Mutating a minibinder against General stress protein 14

The target is the bacterial General stress protein 14.

Target sequence: MNRILILFTHPRFEKSRVNRALLKDIGQHPAVTLHDLYERYPDFNINVEREKELLLEHQVIVWQHPIYMYSAPAMLKQWIDLVLEHGWAHGEGGDALKGKWIFNAVSSGGARSEYAANGFNRFSMGEILIPFQQTATLCRMIYLPPFAVQGTYRLTDADLEHYAARYLDLLNRLSQSDPDIEFIRTFPFLNDWLLFEAGETHHDQHPSP

Starting binder sequence: GRREEDYYLSEEEVEAFLLYVLEQRAKASGGKDKATKVEDFDDDNEPPDLDHELVAEFHEEMARRR

The predicted pose of the binder on its target:
Amino acid sequence: MNRILILFTHPRFEKSRVNRALLKDIGQHPAVTLHDLYERYPDFNINVEREKELLLEHQVIVWQHPIYMYSAPAMLKQWIDLVLEHGWAHGEGGDALKGKWIFNAVSSGGARSEYAANGFNRFSMGEILIPFQQTATLCRMIYLPPFAVQGTYRLTDADLEHYAARYLDLLNRLSQSDPDIEFIRTFPFLNDWLLFEAGETHHDQHPSP
Amino acid sequence: GRREEDYYLSEEEVEAFLLYVLEQRAKASGGKDKATKVEDFDDDNEPPDLDHELVAEFHEEMARRR
Repeated sequence: MNRILILFTHPRFEKSRVNRALLKDIGQHPAVTLHDLYERYPDFNINVEREKELLLEHQVIVWQHPIYMYSAPAMLKQWIDLVLEHGWAHGEGGDALKGKWIFNAVSSGGARSEYAANGFNRFSMGEILIPFQQTATLCRMIYLPPFAVQGTYRLTDADLEHYAARYLDLLNRLSQSDPDIEFIRTFPFLNDWLLFEAGETHHDQHPSP
Repeated sequence: GRREEDYYLSEEEVEAFLLYVLEQRAKASGGKDKATKVEDFDDDNEPPDLDHELVAEFHEEMARRR
């Protein structure tokens, strides 16, 4: 069973309708360590050695956060800058994270269609997340496509329950020892891979043409 | 078509827009979504990550209500 570390960043979790839904039953999952960085480090004084220990104990790493200013909340950047040290995570001799799987689990107010060439934001969510992808690559990790909950202004509570069920299904599948990672990486979103596995149809609340 | 300014909210429009969003969720859920007050609105998507098409729809609806 692959252990999964969720590095969660949201400055006010109790006000996050989406992340409360996604994380509702996750603390009960036997493979998952939920690590709320804002709760642990309200003063931004990150314990780098403890974070390194946590990373070493897990095969799958999740950067879970809302999209803030086309990126992540400030705490995630602080964590990245301090924890992913040269000579440990990357650079000469920096093999500590080599071969681990990593992805972003994100939410956005804008729908998937807003994050497209003809949409308001011009670039896909995958393109927005390139700095995280390149950071993971620098650390010799295997970057998976994002899991995304988009268009959240329009989502009902029932829609969020469906997303939460997909997120739990994703974590269950990644905790198995033999997922086909190279096949998974051919999809633009982990959401799309989950739909393919469920029956070769693409079911999300914002179907693409 | 729509103009660039149709996709932006002024500060004075924010409360009305959030009420519009809650109204649309209630309609889409057949009344099952119960939040009806601005203080019940979550802040997962702090500005500027708006649904810009929804902002434009809001402006069209406000124009119709006048």

Every structure and binding effect here is inferred by computation, not observed.

Trial 1. We are deciding which designs to keep, so should the binder with N45→H and E46→F bind worse than the starting design? Result: No, it is predicted to bind better, and becomes the running best. Both positions lie in the binder's long loop, where N45 hydrogen-bonds to target G109, T152 and Y153 and E46 only grazes target Y68. Neither replacement holds a steady contact, so their own interactions do not explain the gain. The loop may settle differently: binder D42 gains a salt bridge to target R20 and binder P48 reaches Y68, though some hydrogen bonds elsewhere disappear.

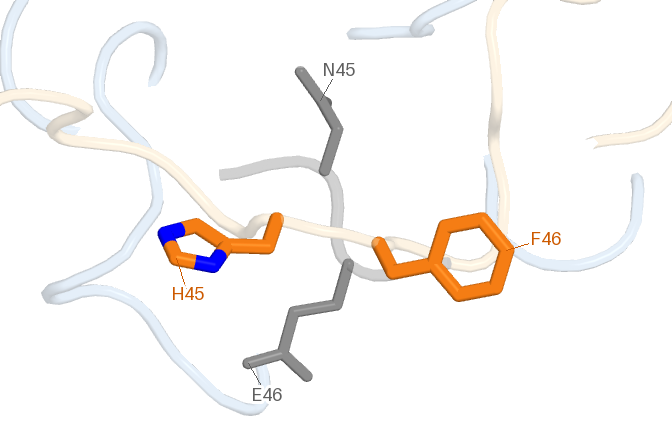
N45→H and E46→F, with the old binder laid onto the new pose, old side chains gray and new ones orange; target residues, blue in close-ups, are too distant to be drawn. Throughout, dashed lines are the polar contacts of just the one model drawn; a bond that most other predictions lack is treated as absent in the text.

Trial 2. Compare the S29→N, D51→R variant with the running best: which is expected to bind more tightly? Result: The running best, by far. Binder S29, in the first helix, rests against target T156, while loop residue D51 forms a salt bridge with target R154. The variant cannot be placed reliably, so its contacts are unknown. Arginine facing R154 would turn attraction into repulsion, a plausible cause, though N29 may contribute.

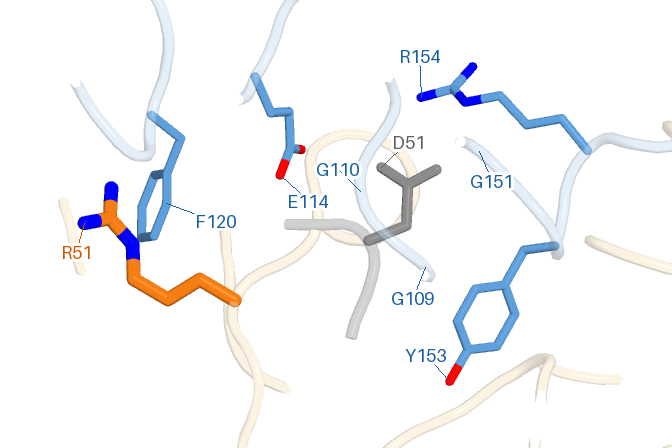
D51→R, with the variant laid onto the earlier design's pose, near target G109, G110, E114, Y153 and R154.

Trial 3. True or false: with R25→K and A28→M, the binder is no longer predicted to bind as well as the running best. Result: True, it falls far behind. Binder R25, in the first helix, lies against target R17 despite their like charges and hydrogen-bonds to the backbone of target Y153. Lysine touches Y153 and keeps the unfavorable charge, but loses the bond. Nearby M28 meets target T156 more fully than alanine does, while the D42 bridge to target R20 vanishes. Positive charge alone seems a poor substitute for arginine's flat, hydrogen-bonding tip.

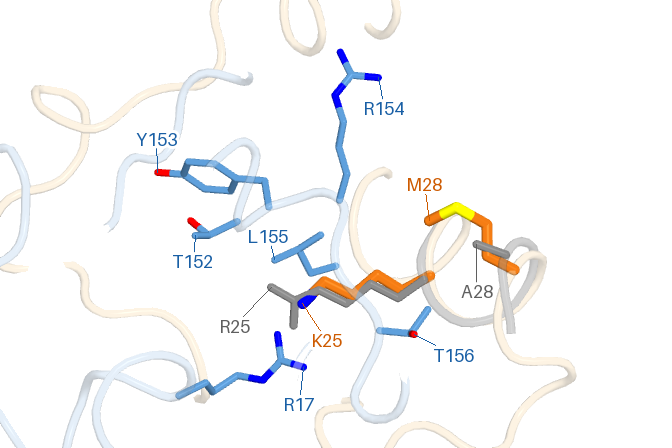
R25→K and A28→M beside target R17, Y153 and T156.

Trial 4. Should we expect the R25→H, E57→R variant to bind worse than the running best? Result: Yes, it is predicted to be worse. Binder H25 hydrogen-bonds to target R17 and the L155 backbone, but gives up the bond to the Y153 backbone. In the binder's second helix, E57 has a salt bridge with target R154, which R57 replaces with a meeting of like charges. Either change could account for the decline.

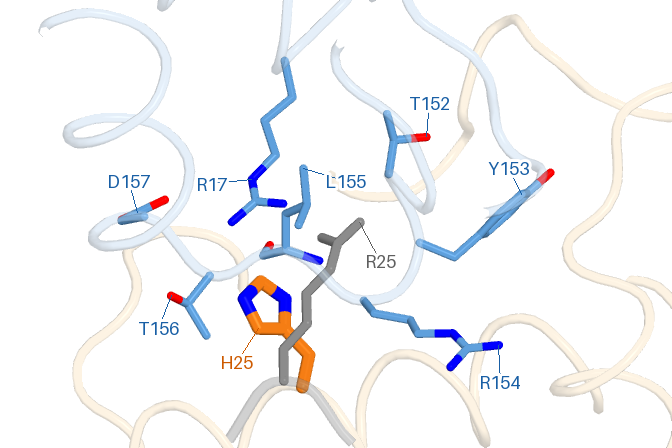
R25→H among target R17, Y153, L155 and T156.

Trial 5. Which should bind more tightly, the D33→N, P47→E variant or the running best? Result: The running best is predicted to. Binder loop residue D33 sits against target T156 and D157 and hydrogen-bonds to the D157 backbone. Asparagine removes a like-charge pairing with D157, yet hardly reaches that residue. Further along the loop, P47 lies against target Y153, whereas E47 finds no lasting partner. Losing these contacts, and perhaps proline's rigidity, probably outweighs any electrostatic relief.

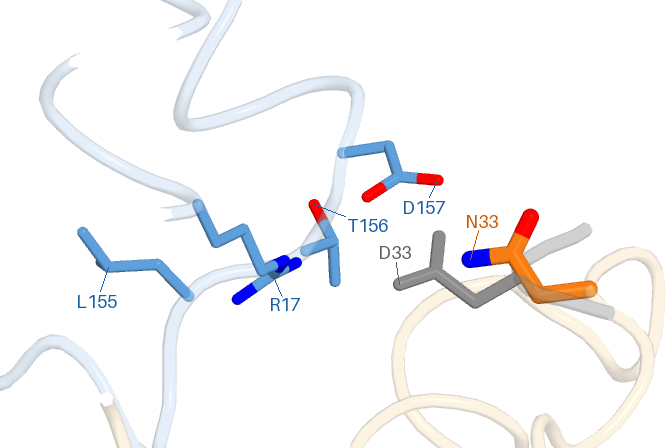
D33→N near target R17, T156 and D157.

Trial 6. True or false: R25→Q with L50→Y leaves the binder's predicted binding below that of the running best. Result: True, it is worse. Binder Q25 hydrogen-bonds to the backbone of target Y153 and L155, but no longer lies against R17. In the loop, Y50 touches Y153 just as leucine does. The D42 bridge to target R20 is again lost. Backbone bonding from position 25 may therefore be insufficient, although the bulkier Y50 could also be responsible.

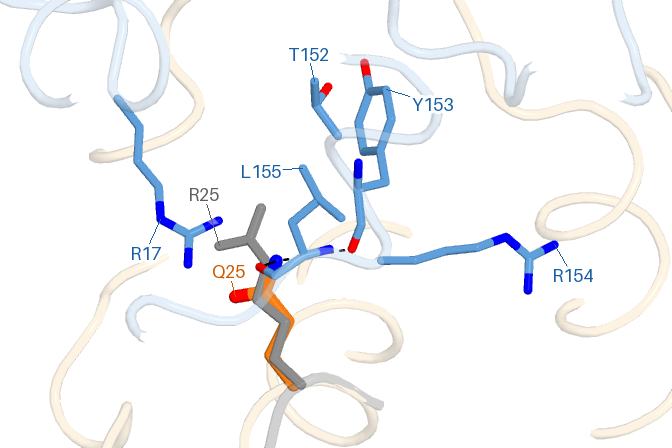
R25→Q beside target R17, Y153 and L155.

Trial 7. As we choose what to keep, should the L18→K, P48→Y variant bind worse than the running best? Result: No, it is predicted to bind better, and both mutations are carried forward. Position 18, in the binder's first helix, has no lasting target contact before or after. Loop residue P48 touches target Y68 and M69, while tyrosine keeps only Y68, offering it an aromatic partner. Binder R25 also regains a hydrogen bond to the target T152 backbone and settles against Y153. The gain may come from this wider adjustment, and neither mutation can be credited alone.

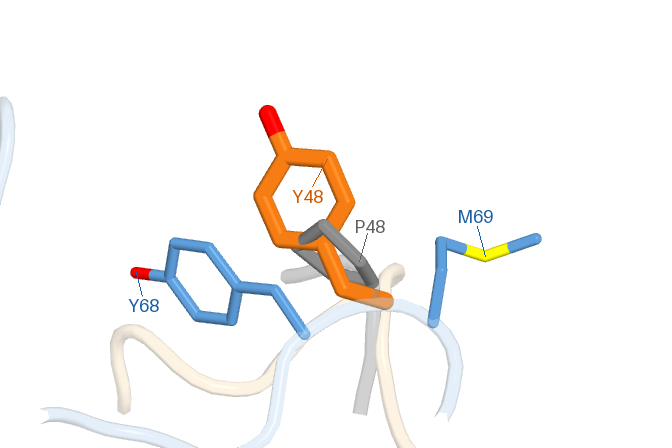
P48→Y beside target Y68 and M69.

Trial 8. Set the E12→S, E15→P variant against the new running best: which is predicted to bind more tightly? Result: Neither; they look equivalent, and the running best stays. Both positions are in the binder's first helix, and neither engages the target before or after. Proline often disrupts helices, but any such cost is not apparent here.

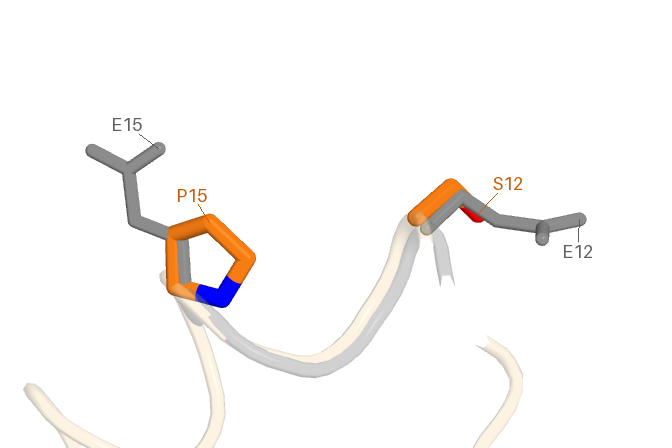
E12→S and E15→P, with no target residue close enough to draw.

Trial 9. True or false: with R25→Y and D49→E, the binder is expected to bind less well than the running best. Result: True, and by a large margin. Binder R25 now hydrogen-bonds to the backbone of target T152, Y153 and L155. Tyrosine fills the area and bonds to target R17, but makes none of those backbone bonds. In the loop, E49 preserves aspartate's contacts with target S108, G109, Y115 and Y153, and adds a bond to the G110 backbone. Binder S29 and D33 both lose contact with target T156. Suspicion falls mainly on Y25, though the longer E49 is not tested alone.

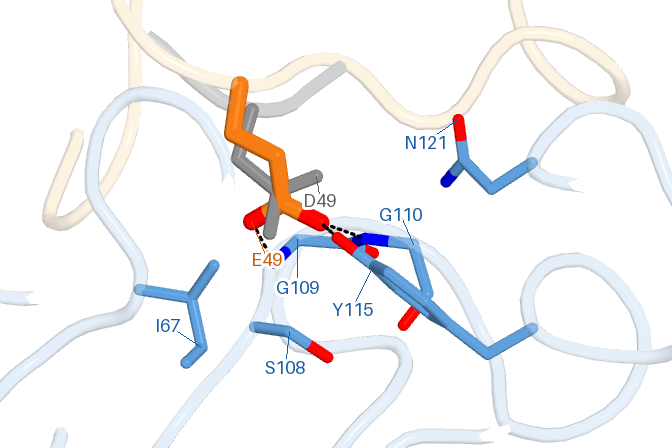
D49→E among target S108, G109, G110 and Y115.

Trial 10. Should the E11→R, Q24→E variant bind worse than the running best? Result: No, it is predicted to bind about the same, and is not kept. Neither of these positions in the binder's first helix holds on to the target in either form, which probably explains why changing their charges matters so little.

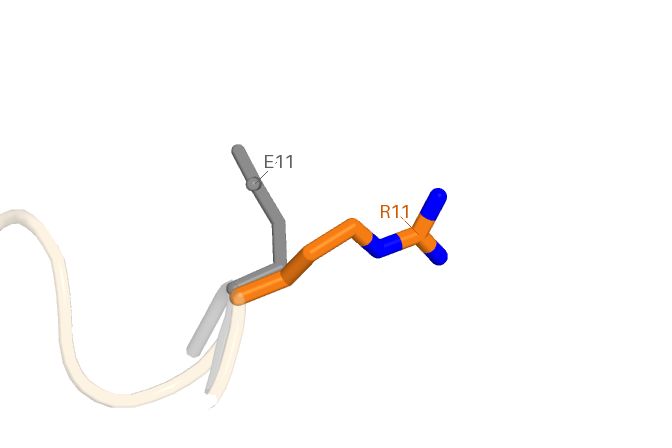
E11→R, with no target residue within drawing range.

Trial 11. Between the E11→R, V14→H variant and the running best, which should bind more tightly? Result: Neither is predicted to have the edge, so nothing is carried forward. Both first-helix positions remain free of steady target contacts. Elsewhere, binder D49 gains a bond to the target G110 backbone and Y48 leaves target Y68, which suggests that this aromatic contact is not indispensable.

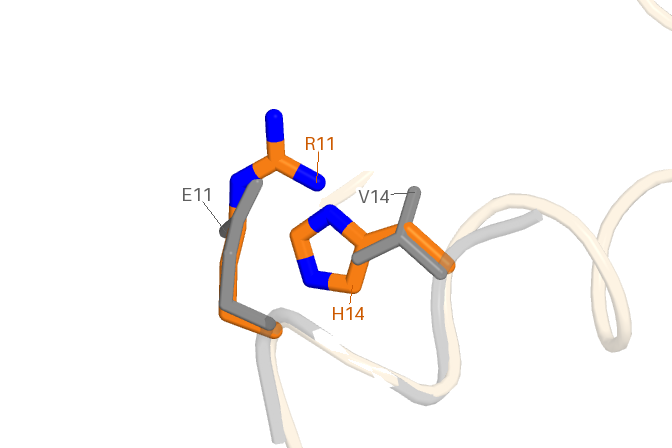
E11→R and V14→H, with no target residue near enough to show.

Trial 12. True or false: with G1→Q and L19→A, predicted binding falls short of the running best. Result: False; it is about as good, and the running best stands. Neither the binder's first residue nor position 19 in its first helix engages the target, before or after. A new hydrogen bond from the binder K34 backbone to target D157 brings no evident benefit.

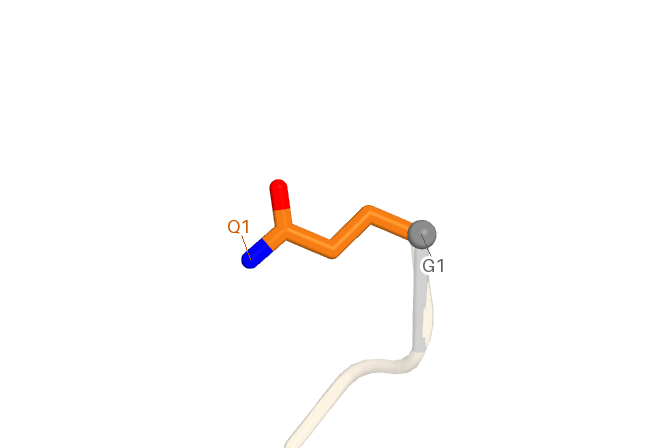
G1→Q, with no target residue close enough to appear.

Trial 13. Would we expect the E12→S, K37→S variant to bind worse than the running best? Result: No, the prediction is about the same, and we leave it aside. Binder position 12 in the first helix and position 37 in the loop have no persistent target partners, so serine apparently removes nothing the interface needs.

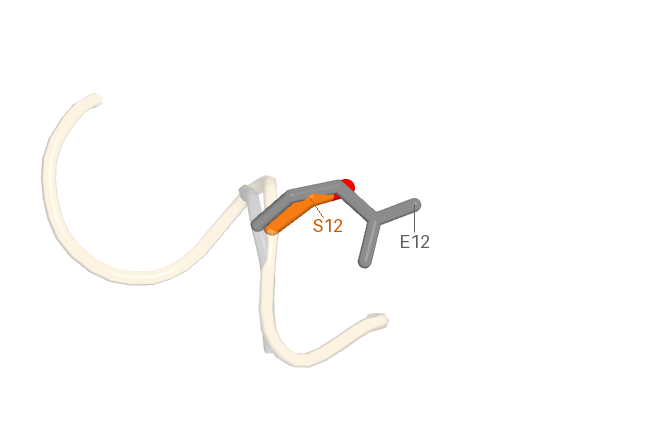
E12→S, with no target residue drawn nearby.

Trial 14. Compare the D42→R, L50→A variant with the running best: which is the tighter predicted binder? Result: The running best, by a wide margin. Binder loop residue D42 lies against target R17, shares a backbone hydrogen bond with it, and forms a salt bridge with R20. Binder L50 only skims target G109, G110, E114 and Y153. No trustworthy arrangement emerges for the variant. Another arginine beside R17 and R20 is likely to be repelled, although shrinking L50 might also unsettle the loop.

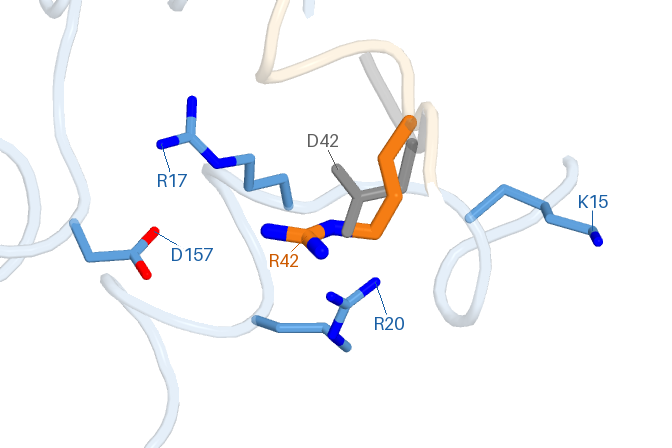
D42→R, with the variant laid onto the earlier design's pose, near target K15, R17, R20 and D157.

Trial 15. True or false: with S29→T and D43→T, the binder should no longer match the running best. Result: True, it is predicted to bind less well. Binder T29, in the first helix, keeps serine's contact with target T156. In the loop, D43 touches target Y153, whereas T43 instead hydrogen-bonds to target K15. Meanwhile, binder D33 loses its hold on target T156 and D157. That loss may explain the decline, but we cannot tell which threonine causes it.

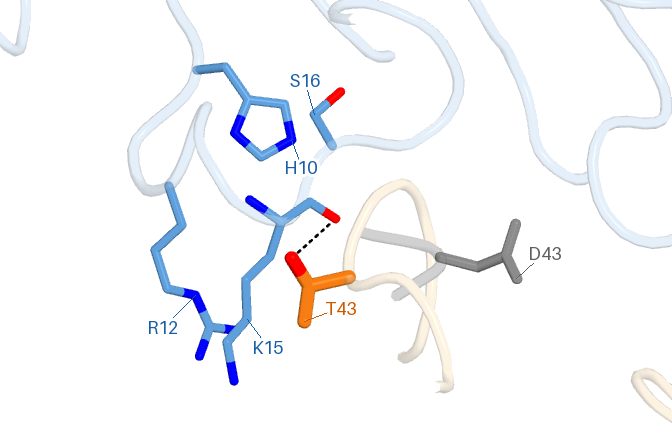
D43→T, with the old binder laid onto the new pose, near target H10, R12, K15 and S16.

The overall best is the design from trial 7, carrying L18→K, N45→H, E46→F and P48→Y. It is predicted to bind far better than the start, with a confidently modelled interface.

Final binder sequence: GRREEDYYLSEEEVEAFKLYVLEQRAKASGGKDKATKVEDFDDDHFPYDLDHELVAEFHEEMARRR

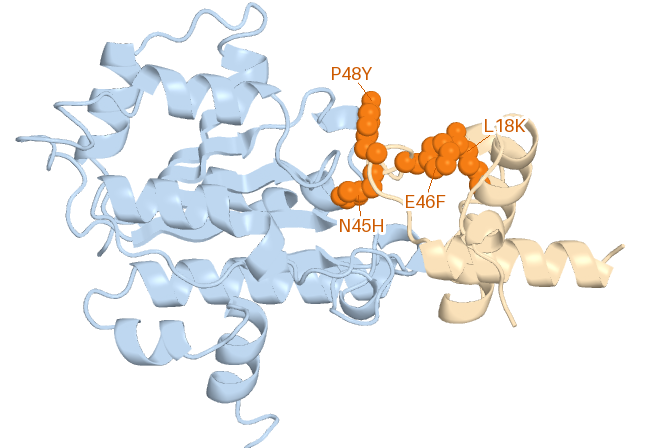
The whole final complex, with the target pale blue, the binder pale orange and the side chains that differ from the start as orange spheres.

What does this target want from a binder? The predictions favor surrounding target Y153, here with binder V21, F41, F46 and L54, and hydrogen-bonding to the backbone around it through arginine at 25. Although H45 has no steady contact when introduced, in the final model it bonds to target S107, S108, T152 and Y153. Aromatic binder residues also cover other patches: Y7 and Y8 meet target F120, and Y48 meets Y68.

The predictions also favor acids facing the target's arginines: binder D33 at R17, D42 at R20, and D51 and E57 at R154. Binder D44 and D49 add hydrogen bonds around target S16 and Y115 respectively, and S29 and D33 hold the edge at T156.

The changes to avoid are replacing R25, putting arginine at 42, 51 or 57, and loosening D33's contacts, bearing in mind that every trial pairs its mutations. Binder positions 1, 11, 12, 14, 15, 19, 24 and 37 accept the substitutions tried, with little predicted gain or loss.